# Side-chain edits at a minibinder interface with ribosomal protein uS9

A tyrosine in the target's long, basic C-terminal tail was the most distinctive residue of this site, surrounded in the starting model by a loop and a helix of the binder. The target was small ribosomal subunit protein uS9 from Geotalea uraniireducens, and the 88-residue helical minibinder also covered a face of its β-strands. All structures were predicted, and each effect was computed by comparing modelled interfaces rather than measured.

Target sequence: MAAASFYGTGKRKSSIARVWLKPGTGVITVNHKTLDEYFGRETSKMVVKQPLELTENMGKFDIYVTVCGGGDSGQAGAIKHGITKALLEVDAALRGTLKKAGFVTRDSRIKERKKYGKKAARASFQFSKR

Starting binder: GPEEEFSVENMTEEERRRMVVSILEDLKEDEGAPLLSDEQVSFLLRFLKTDEAFDEFMSLLTSEEGREEFYEGFYEAFEEDERRRRRQ

Predicted starting complex, target first:
């Protein structure tokens, strides 16, 4: 088996993250910067690392993240959520541990189900040039 | 740069599909947004072949207004594509 890449996405409030994991030495890259360069707050860096520490996977993966939207804490939470889901691809047996810690389920917010209509948004927006 | 190996352009269509579906599932869980059918996801993937396109897609989805614009535009584009294919 060649070295595998594992994927996850995460969302926290207005932040959305894409996460890649592959076996490596523990390098964490966020939006083309190191974790330390990207997050000024120590608490945000700790939040990102929590699922790796909980599952004893610190230093075992190189992790690459693109993240957008929201603020610092929302982005850290989105990344944490994405790393958690990618770790479940690495080893589904981790689910119990990660779920007990609350990393799999979002902090509760009961959101009304939304229906997006077919009202005329311009097709030229993303999907048409004409 | 070293980020080239973590590019959407280096992912298979199946990998891109899984990532798109995961984002949509996050939106369903977090915002109550609708999921898309397999055929709808296949259509969407035709527009998500570069990092720039994927980043724009994600950016659009970070706000309620952007989500409204995405779904409304997407449904219209998908239905037009269906009509075009049925005429052929």
């Amino acid at each position: 088996m060649a070295a595998a890449s594992f994927y996850g996405t995460g969302k926290r409030k207005s932040s959305i993250a894409r996460v890649w994991l592959k076996p490596g030495t523990g390098v964490i890259t966020v939006n083309h910067k190191t974790l330390d360069e990207y997050f000024g707050r120590e608490t945000s860096k700790m939040v990102v690392k929590q699922p790796l520490e909980l599952t004893e996977n610190m230093g075992k993966f190189d992790i690459y993240v693109t993240v957008c939207g929201g603020g610092d804490s929302g982005q850290a939470g989105a990344i944490k959520h994405g790393i958690t889901k990618a770790l479940l691809e690495v080893d589904a047996a981790l689910r119990g541990t990660l779920k007990k810690a609350g990393f799999v389920t979002r902090d509760s917010r009961i959101k009304e189900r939304k229906k997006y209509g077919k009202k005329a948004a311009r097709a030229s927006f993303q999907f048409s040039k004409r | 740069g070293p980020e080239e190996e973590f590019s959407v352009e280096n992912m298979t269509e199946e990998e891109r599909r899984r990532m798109v579906v995961s984002i949509l599932e996050d939106l369903k869980e977090d915002e109550g947004a609708p999921l898309l059918s397999d055929e709808q996801v296949s259509f969407l993937l035709r527009f998500l072949k570069t990092d720039e396109a994927f980043d724009e897609f994600m950016s659009l989805l970070t706000s309620e207004e952007g989500r409204e614009e995405f779904y409304e535009g997407f449904y219209e584009a998908f239905e037009e594509d269906e009509r075009r294919r049925r005429r052929q």

Each candidate carried one edit and was compared with the reference, the best design up to that point. Edits were carried forward only where stated.

## Contacts along the basic tail

Ala33→Leu enlarged a binder loop residue that rested against target Tyr116. The edit weakened predicted binding. Leucine still met Tyr116, but hydrogen bonds to target Tyr7 and Thr9 were lost elsewhere, while binder Asp51 gained a salt bridge to target Arg18. The extra bulk may have shifted the binder across the strands.

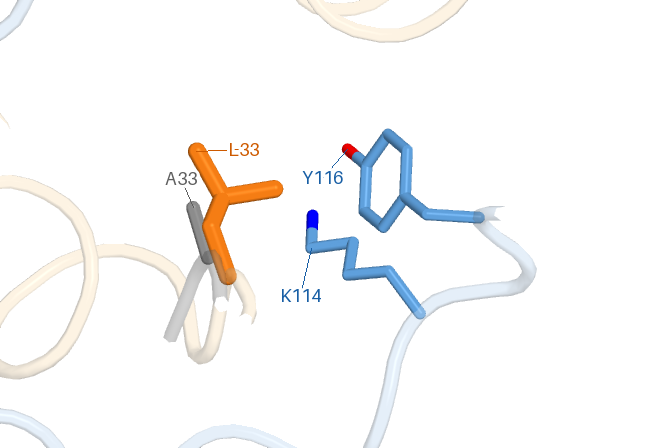
Ala33→Leu near target Lys114 and Tyr116, with the old side chain gray, the new one orange and target residues blue. Dashes in these pictures mark polar contacts in a single prediction; a bond that most other predictions lack is treated as absent in the text.

Glu76→Ala shortened a side chain in binder helix 5 that lay against target Ala123. Under this edit, modelled binding was better, and the candidate became the reference. Alanine only grazed target Lys118 and Lys119, but binder Glu56 now reached target Phe127 and Ser128, and binder Leu44 moved from Phe127 to Phe125. This resettling of the tail may have outweighed the loss of hydrogen bonds at target Thr9 and Gly10.

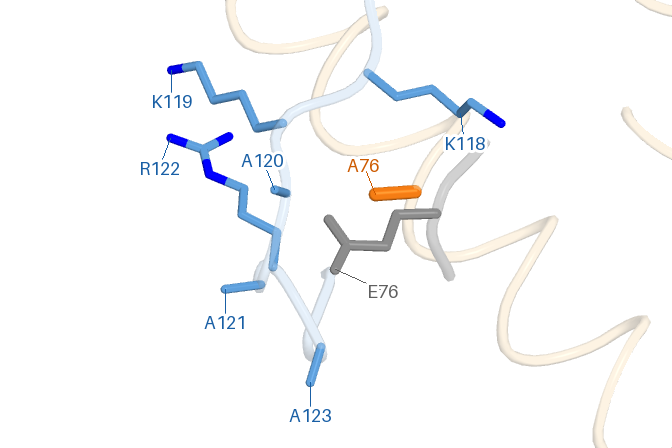
Glu76→Ala near target Lys118, Lys119 and Ala123.

## The strand face and its surroundings

Asp51→Ile replaced an acid in binder helix 4 that made only marginal contact with target Arg18. The resulting binder was predicted to bind far worse. Isoleucine was equally peripheral, and binder Glu15 lost its hydrogen bond to target Tyr7. Removing a negative charge near arginine may have mattered, but the contacts did not explain so large an effect.

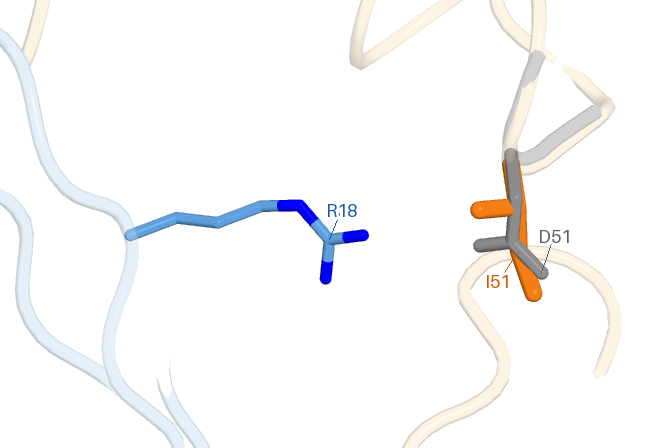
Asp51→Ile beside target Arg18.

Phe6→Gln removed a ring in binder helix 1 that contacted target Trp20, Lys22 and Tyr64. This candidate showed a large loss of predicted affinity. Glutamine kept both aromatic neighbours and hydrogen-bonded to target Ser5, but the Lys22 contact and binder Glu15's bond to target Tyr7 disappeared. In this reference, the ring probably filled the patch better than a polar amide could.

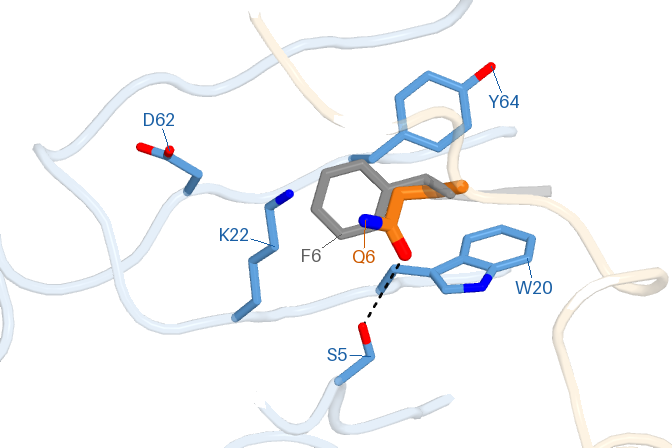
Phe6→Gln among target Ser5, Trp20, Lys22 and Tyr64.

Met19→Gln altered a residue in binder helix 2 that lay across target Tyr7, Arg18 and Trp20. It was a neutral change for computed binding. Glutamine stayed against Tyr7, left Trp20 and hydrogen-bonded to Arg18, possibly trading nonpolar contact for polar. Binder Glu15's bond to Tyr7 vanished here too, so its loss alone was unlikely to explain the earlier setbacks.

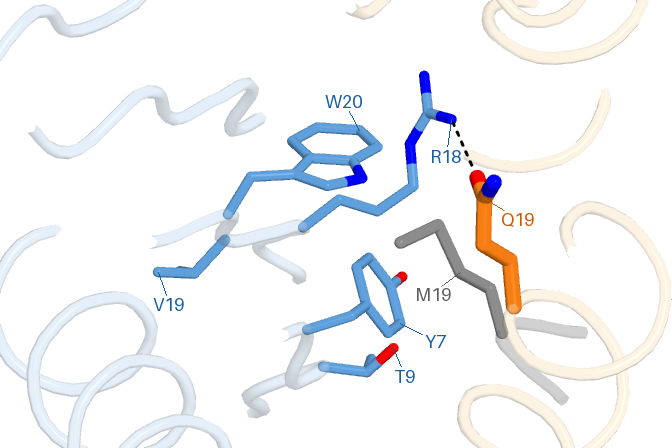
Met19→Gln among target Tyr7, Arg18 and Trp20.

Ile23→Tyr placed a large ring where binder helix 2 met target Thr9 and Arg18. The edit greatly weakened predicted binding. The binder could not be placed reliably, leaving the new contacts unknown. Tyrosine may simply have been too large for the space between helix and strands.

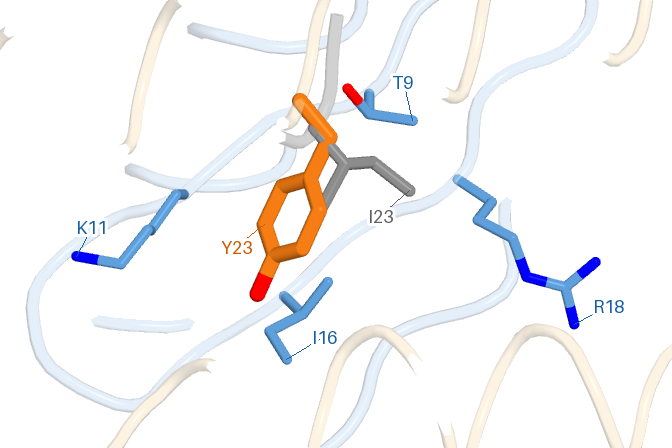
Ile23→Tyr near target Thr9, Lys11, Ile16 and Arg18.

Thr62→Ser removed a methyl group where binder helix 4 contacted target Ile16, Cys68 and Gly69. Under this edit, modelled binding was worse. Serine only skimmed those residues and target Ser14. Because the hydroxyl remained, the methyl group had probably supplied the useful contact with this largely nonpolar patch.

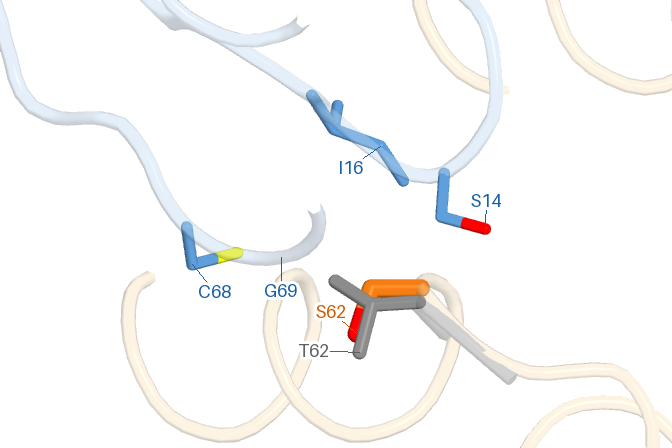
Thr62→Ser beside target Ser14, Ile16, Cys68 and Gly69.

Glu52→Asp shortened a residue at the other end of binder helix 4, whose backbone hydrogen-bonded to Ser128 in the target's tail. The binder was expected to bind about as well as before. Aspartate lost that bond and sat at the fringe of target Arg130, suggesting that the bond contributed little.

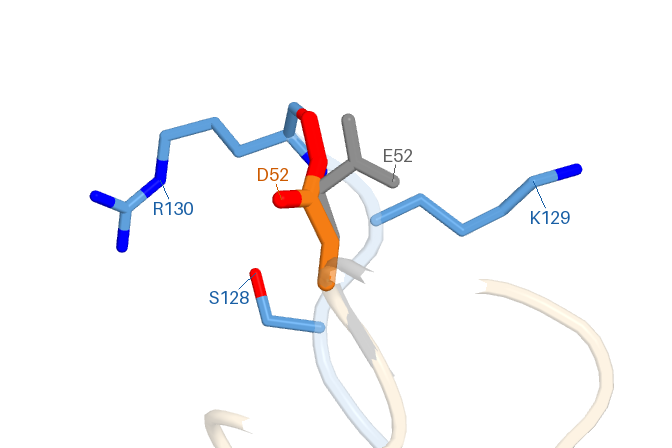
Glu52→Asp near target Ser128, Lys129 and Arg130.

## Around target Trp20 and Thr9

Phe6→Tyr added a hydroxyl to the binder ring lying against target Trp20, Lys22 and Tyr64. Predicted affinity stayed roughly level with the reference. Tyrosine preserved these contacts, although binder Glu15 lost its bond to target Tyr7. The patch apparently accepted either ring.

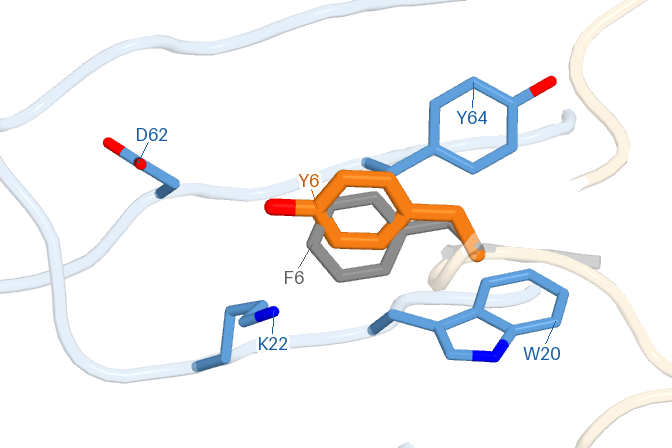
Phe6→Tyr among target Trp20, Lys22 and Tyr64.

Met11→Gln put an amide at a binder loop position that touched target Tyr7 and Trp20. It was a setback for computed binding. Glutamine retained only Trp20, while the binder's own Arg18 came into contact with Tyr7. Flexible, nonpolar methionine probably suited these aromatic rings better.

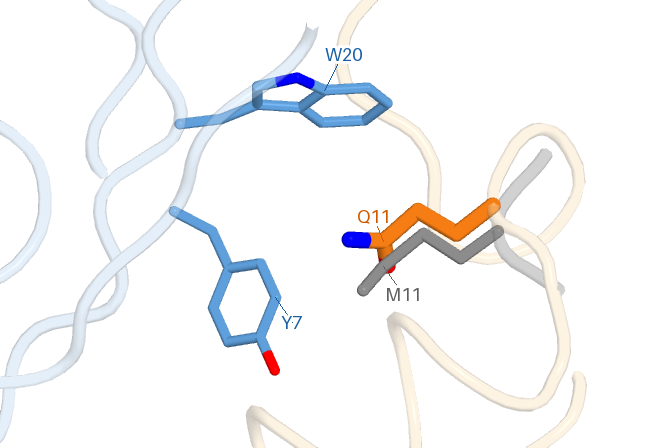
Met11→Gln beside target Tyr7 and Trp20.

Asp26→Val replaced an acid in binder helix 2 that hydrogen-bonded to target Thr9, touched Lys11 and formed a salt bridge with Lys85. The edit greatly improved predicted binding, and this candidate became the reference. Valine nestled against Thr9 and Lys11, while binder Glu29 took over the bridge to Lys85. Target Tyr7 exchanged binder Met11 and Glu15 for Ser22. Covering the threonine methyl and the lysine's hydrocarbon stem was probably more favorable than holding a carboxylate there, partly shielded from water.

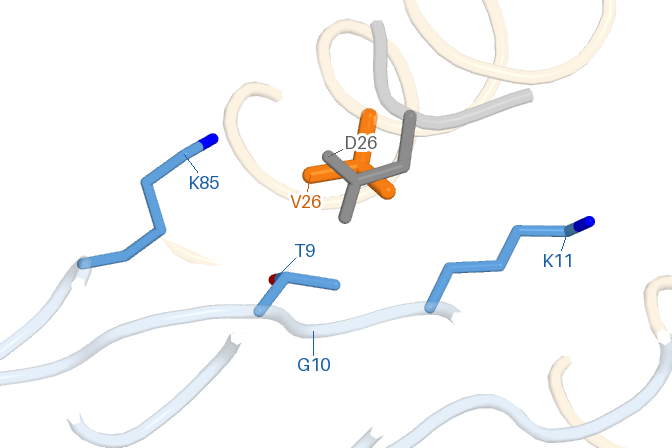
Asp26→Val among target Thr9, Gly10, Lys11 and Lys85.

Phe6→Gln was then applied to the reference carrying Val26, in which the binder's ring contacted target Trp20 and Tyr64. Under the edit, modelled binding was essentially unaffected. Glutamine kept both contacts, although some were lost at target Phe127 and Ser128. The contrast with the earlier large loss may have arisen because the ring no longer had a Lys22 contact to lose, or because Val26 reduced reliance on this patch.

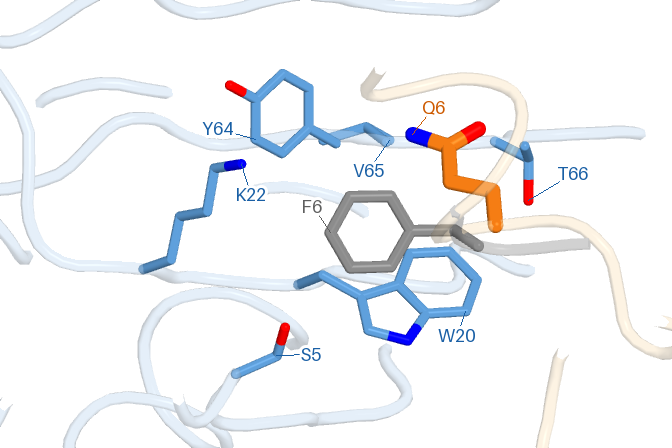
Phe6→Gln near target Trp20, Lys22 and Tyr64.

## The tail from target Lys114 to Ser128

Glu56→Val changed a residue in binder helix 4 that touched target Phe127 and Ser128 and hydrogen-bonded to the latter's backbone. The edited binder was predicted to bind much like the reference. Valine had no stable target partner, and Phe127 exchanged binder Leu48 and Phe57 for Leu44 and Phe74. The tail seemed able to find an equivalent nonpolar seat.

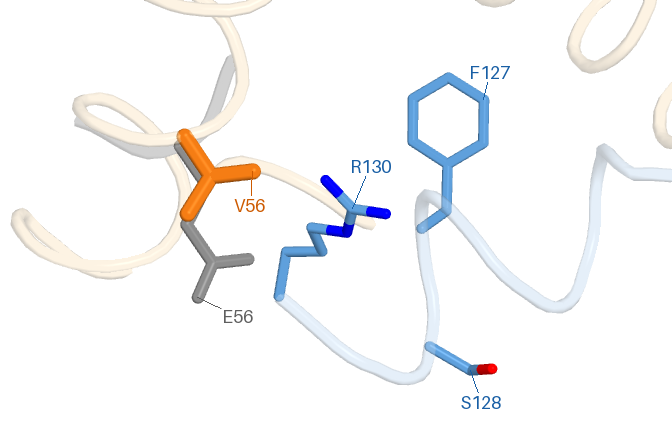
Glu56→Val near target Phe127, Ser128 and Arg130.

Phe47→His put a smaller, more polar ring where binder helix 3 met target Phe125. The candidate showed near parity in predicted affinity. Histidine reached both Phe125 and Phe127, and contacts shifted around target Lys114 to Gly117. A flat ring may have been sufficient here.

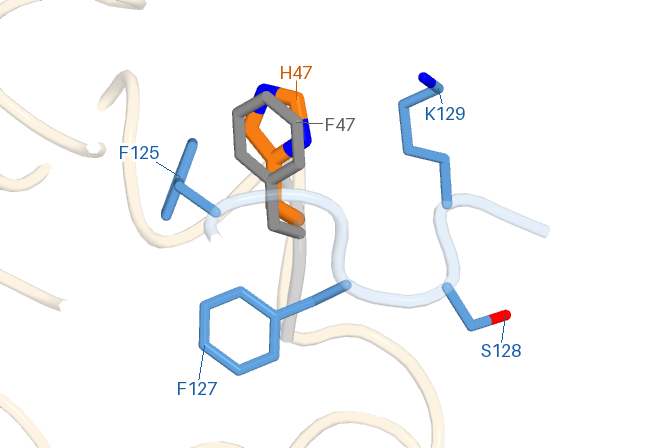
Phe47→His beside target Phe125 and Phe127.

Glu72→Gln removed the charge from a residue in binder helix 5 that formed a salt bridge with target Lys119. The change was neutral for computed binding. Glutamine lost the bridge and only brushed target Gly117 and Ala121. An ion pair with a presumably mobile loop may have been worth little.

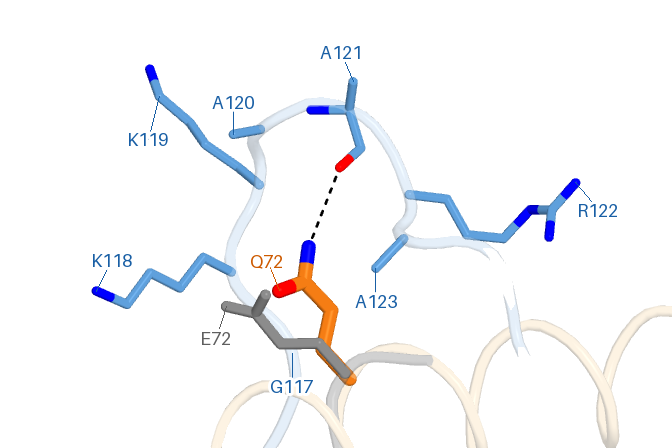
Glu72→Gln near target Gly117, Lys119 and Ala121.

Glu64→Tyr replaced another acid in binder helix 5, which paired with target Lys115 and hydrogen-bonded to Tyr116. The edit had no clear effect on predicted binding. The ring lay against target Lys114 and Tyr116, while binder Glu31 left target Lys11 to hydrogen-bond with Tyr116. Gains and losses plausibly cancelled.

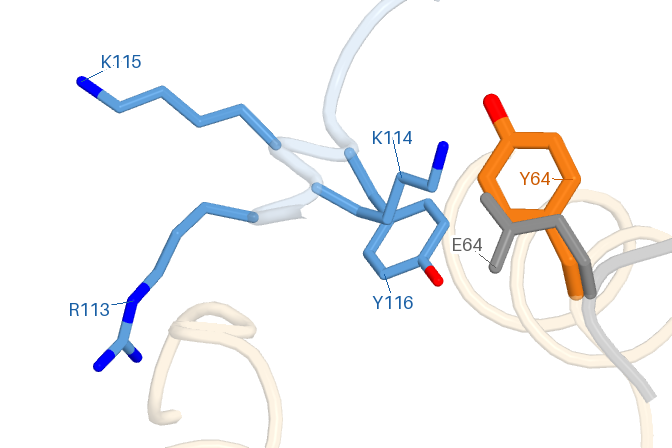
Glu64→Tyr beside target Lys114, Lys115 and Tyr116.

Phe70→Leu substituted an aliphatic side chain where binder helix 5 contacted target Phe125. Under this edit, modelled binding was about the same. Leucine touched both Phe125 and Phe127 as other tail contacts rearranged, suggesting that nonpolar bulk was enough without a ring.

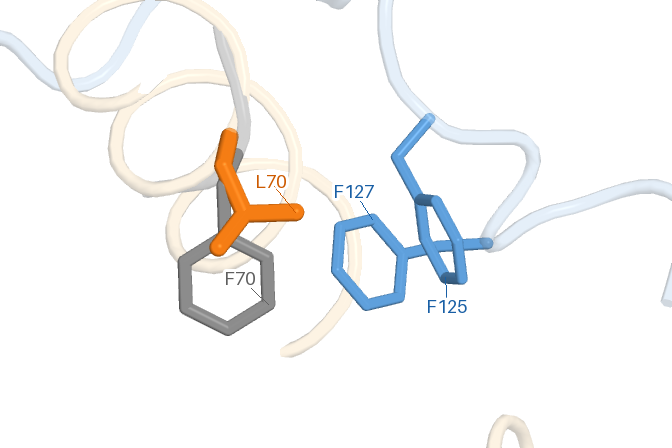
Phe70→Leu beside target Phe125 and Phe127.

## The whole interface

The best design overall carried Glu76→Ala and Asp26→Val. It was predicted to bind far better than the starting binder, with a confidently modelled interface.

Final binder: GPEEEFSVENMTEEERRRMVVSILEVLKEDEGAPLLSDEQVSFLLRFLKTDEAFDEFMSLLTSEEGREEFYEGFYAAFEEDERRRRRQ

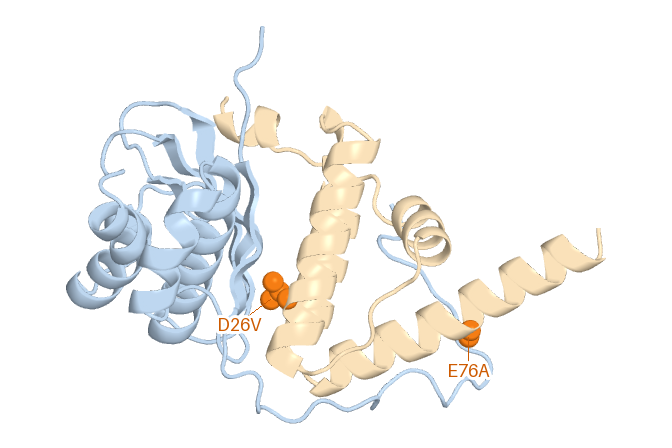
The final complex, with the target pale blue, the binder pale orange and the edited Val26 and Ala76 side chains as orange spheres.

The predictions favored close, largely nonpolar contact with the target's strands. On the binder, this meant valine at 26 against target Thr9 and Lys11, isoleucine at 23 against Thr9, threonine at 62 against Ile16 and Cys68, and methionine at 11 against Trp20. An aromatic ring at binder position 6 was the safer choice, although glutamine was tolerated once Val26 was present. Aspartate was strongly preferred to isoleucine at 51, for uncertain reasons.

Along the tail, the predictions favored alanine at binder positions 33 and 76, while accepting varied side chains around target Phe125 and Phe127 and the loss of individual salt bridges. They argued against adding bulk at binder positions 23 or 33, trimming Thr62, making Met11 polar or making Asp51 hydrophobic.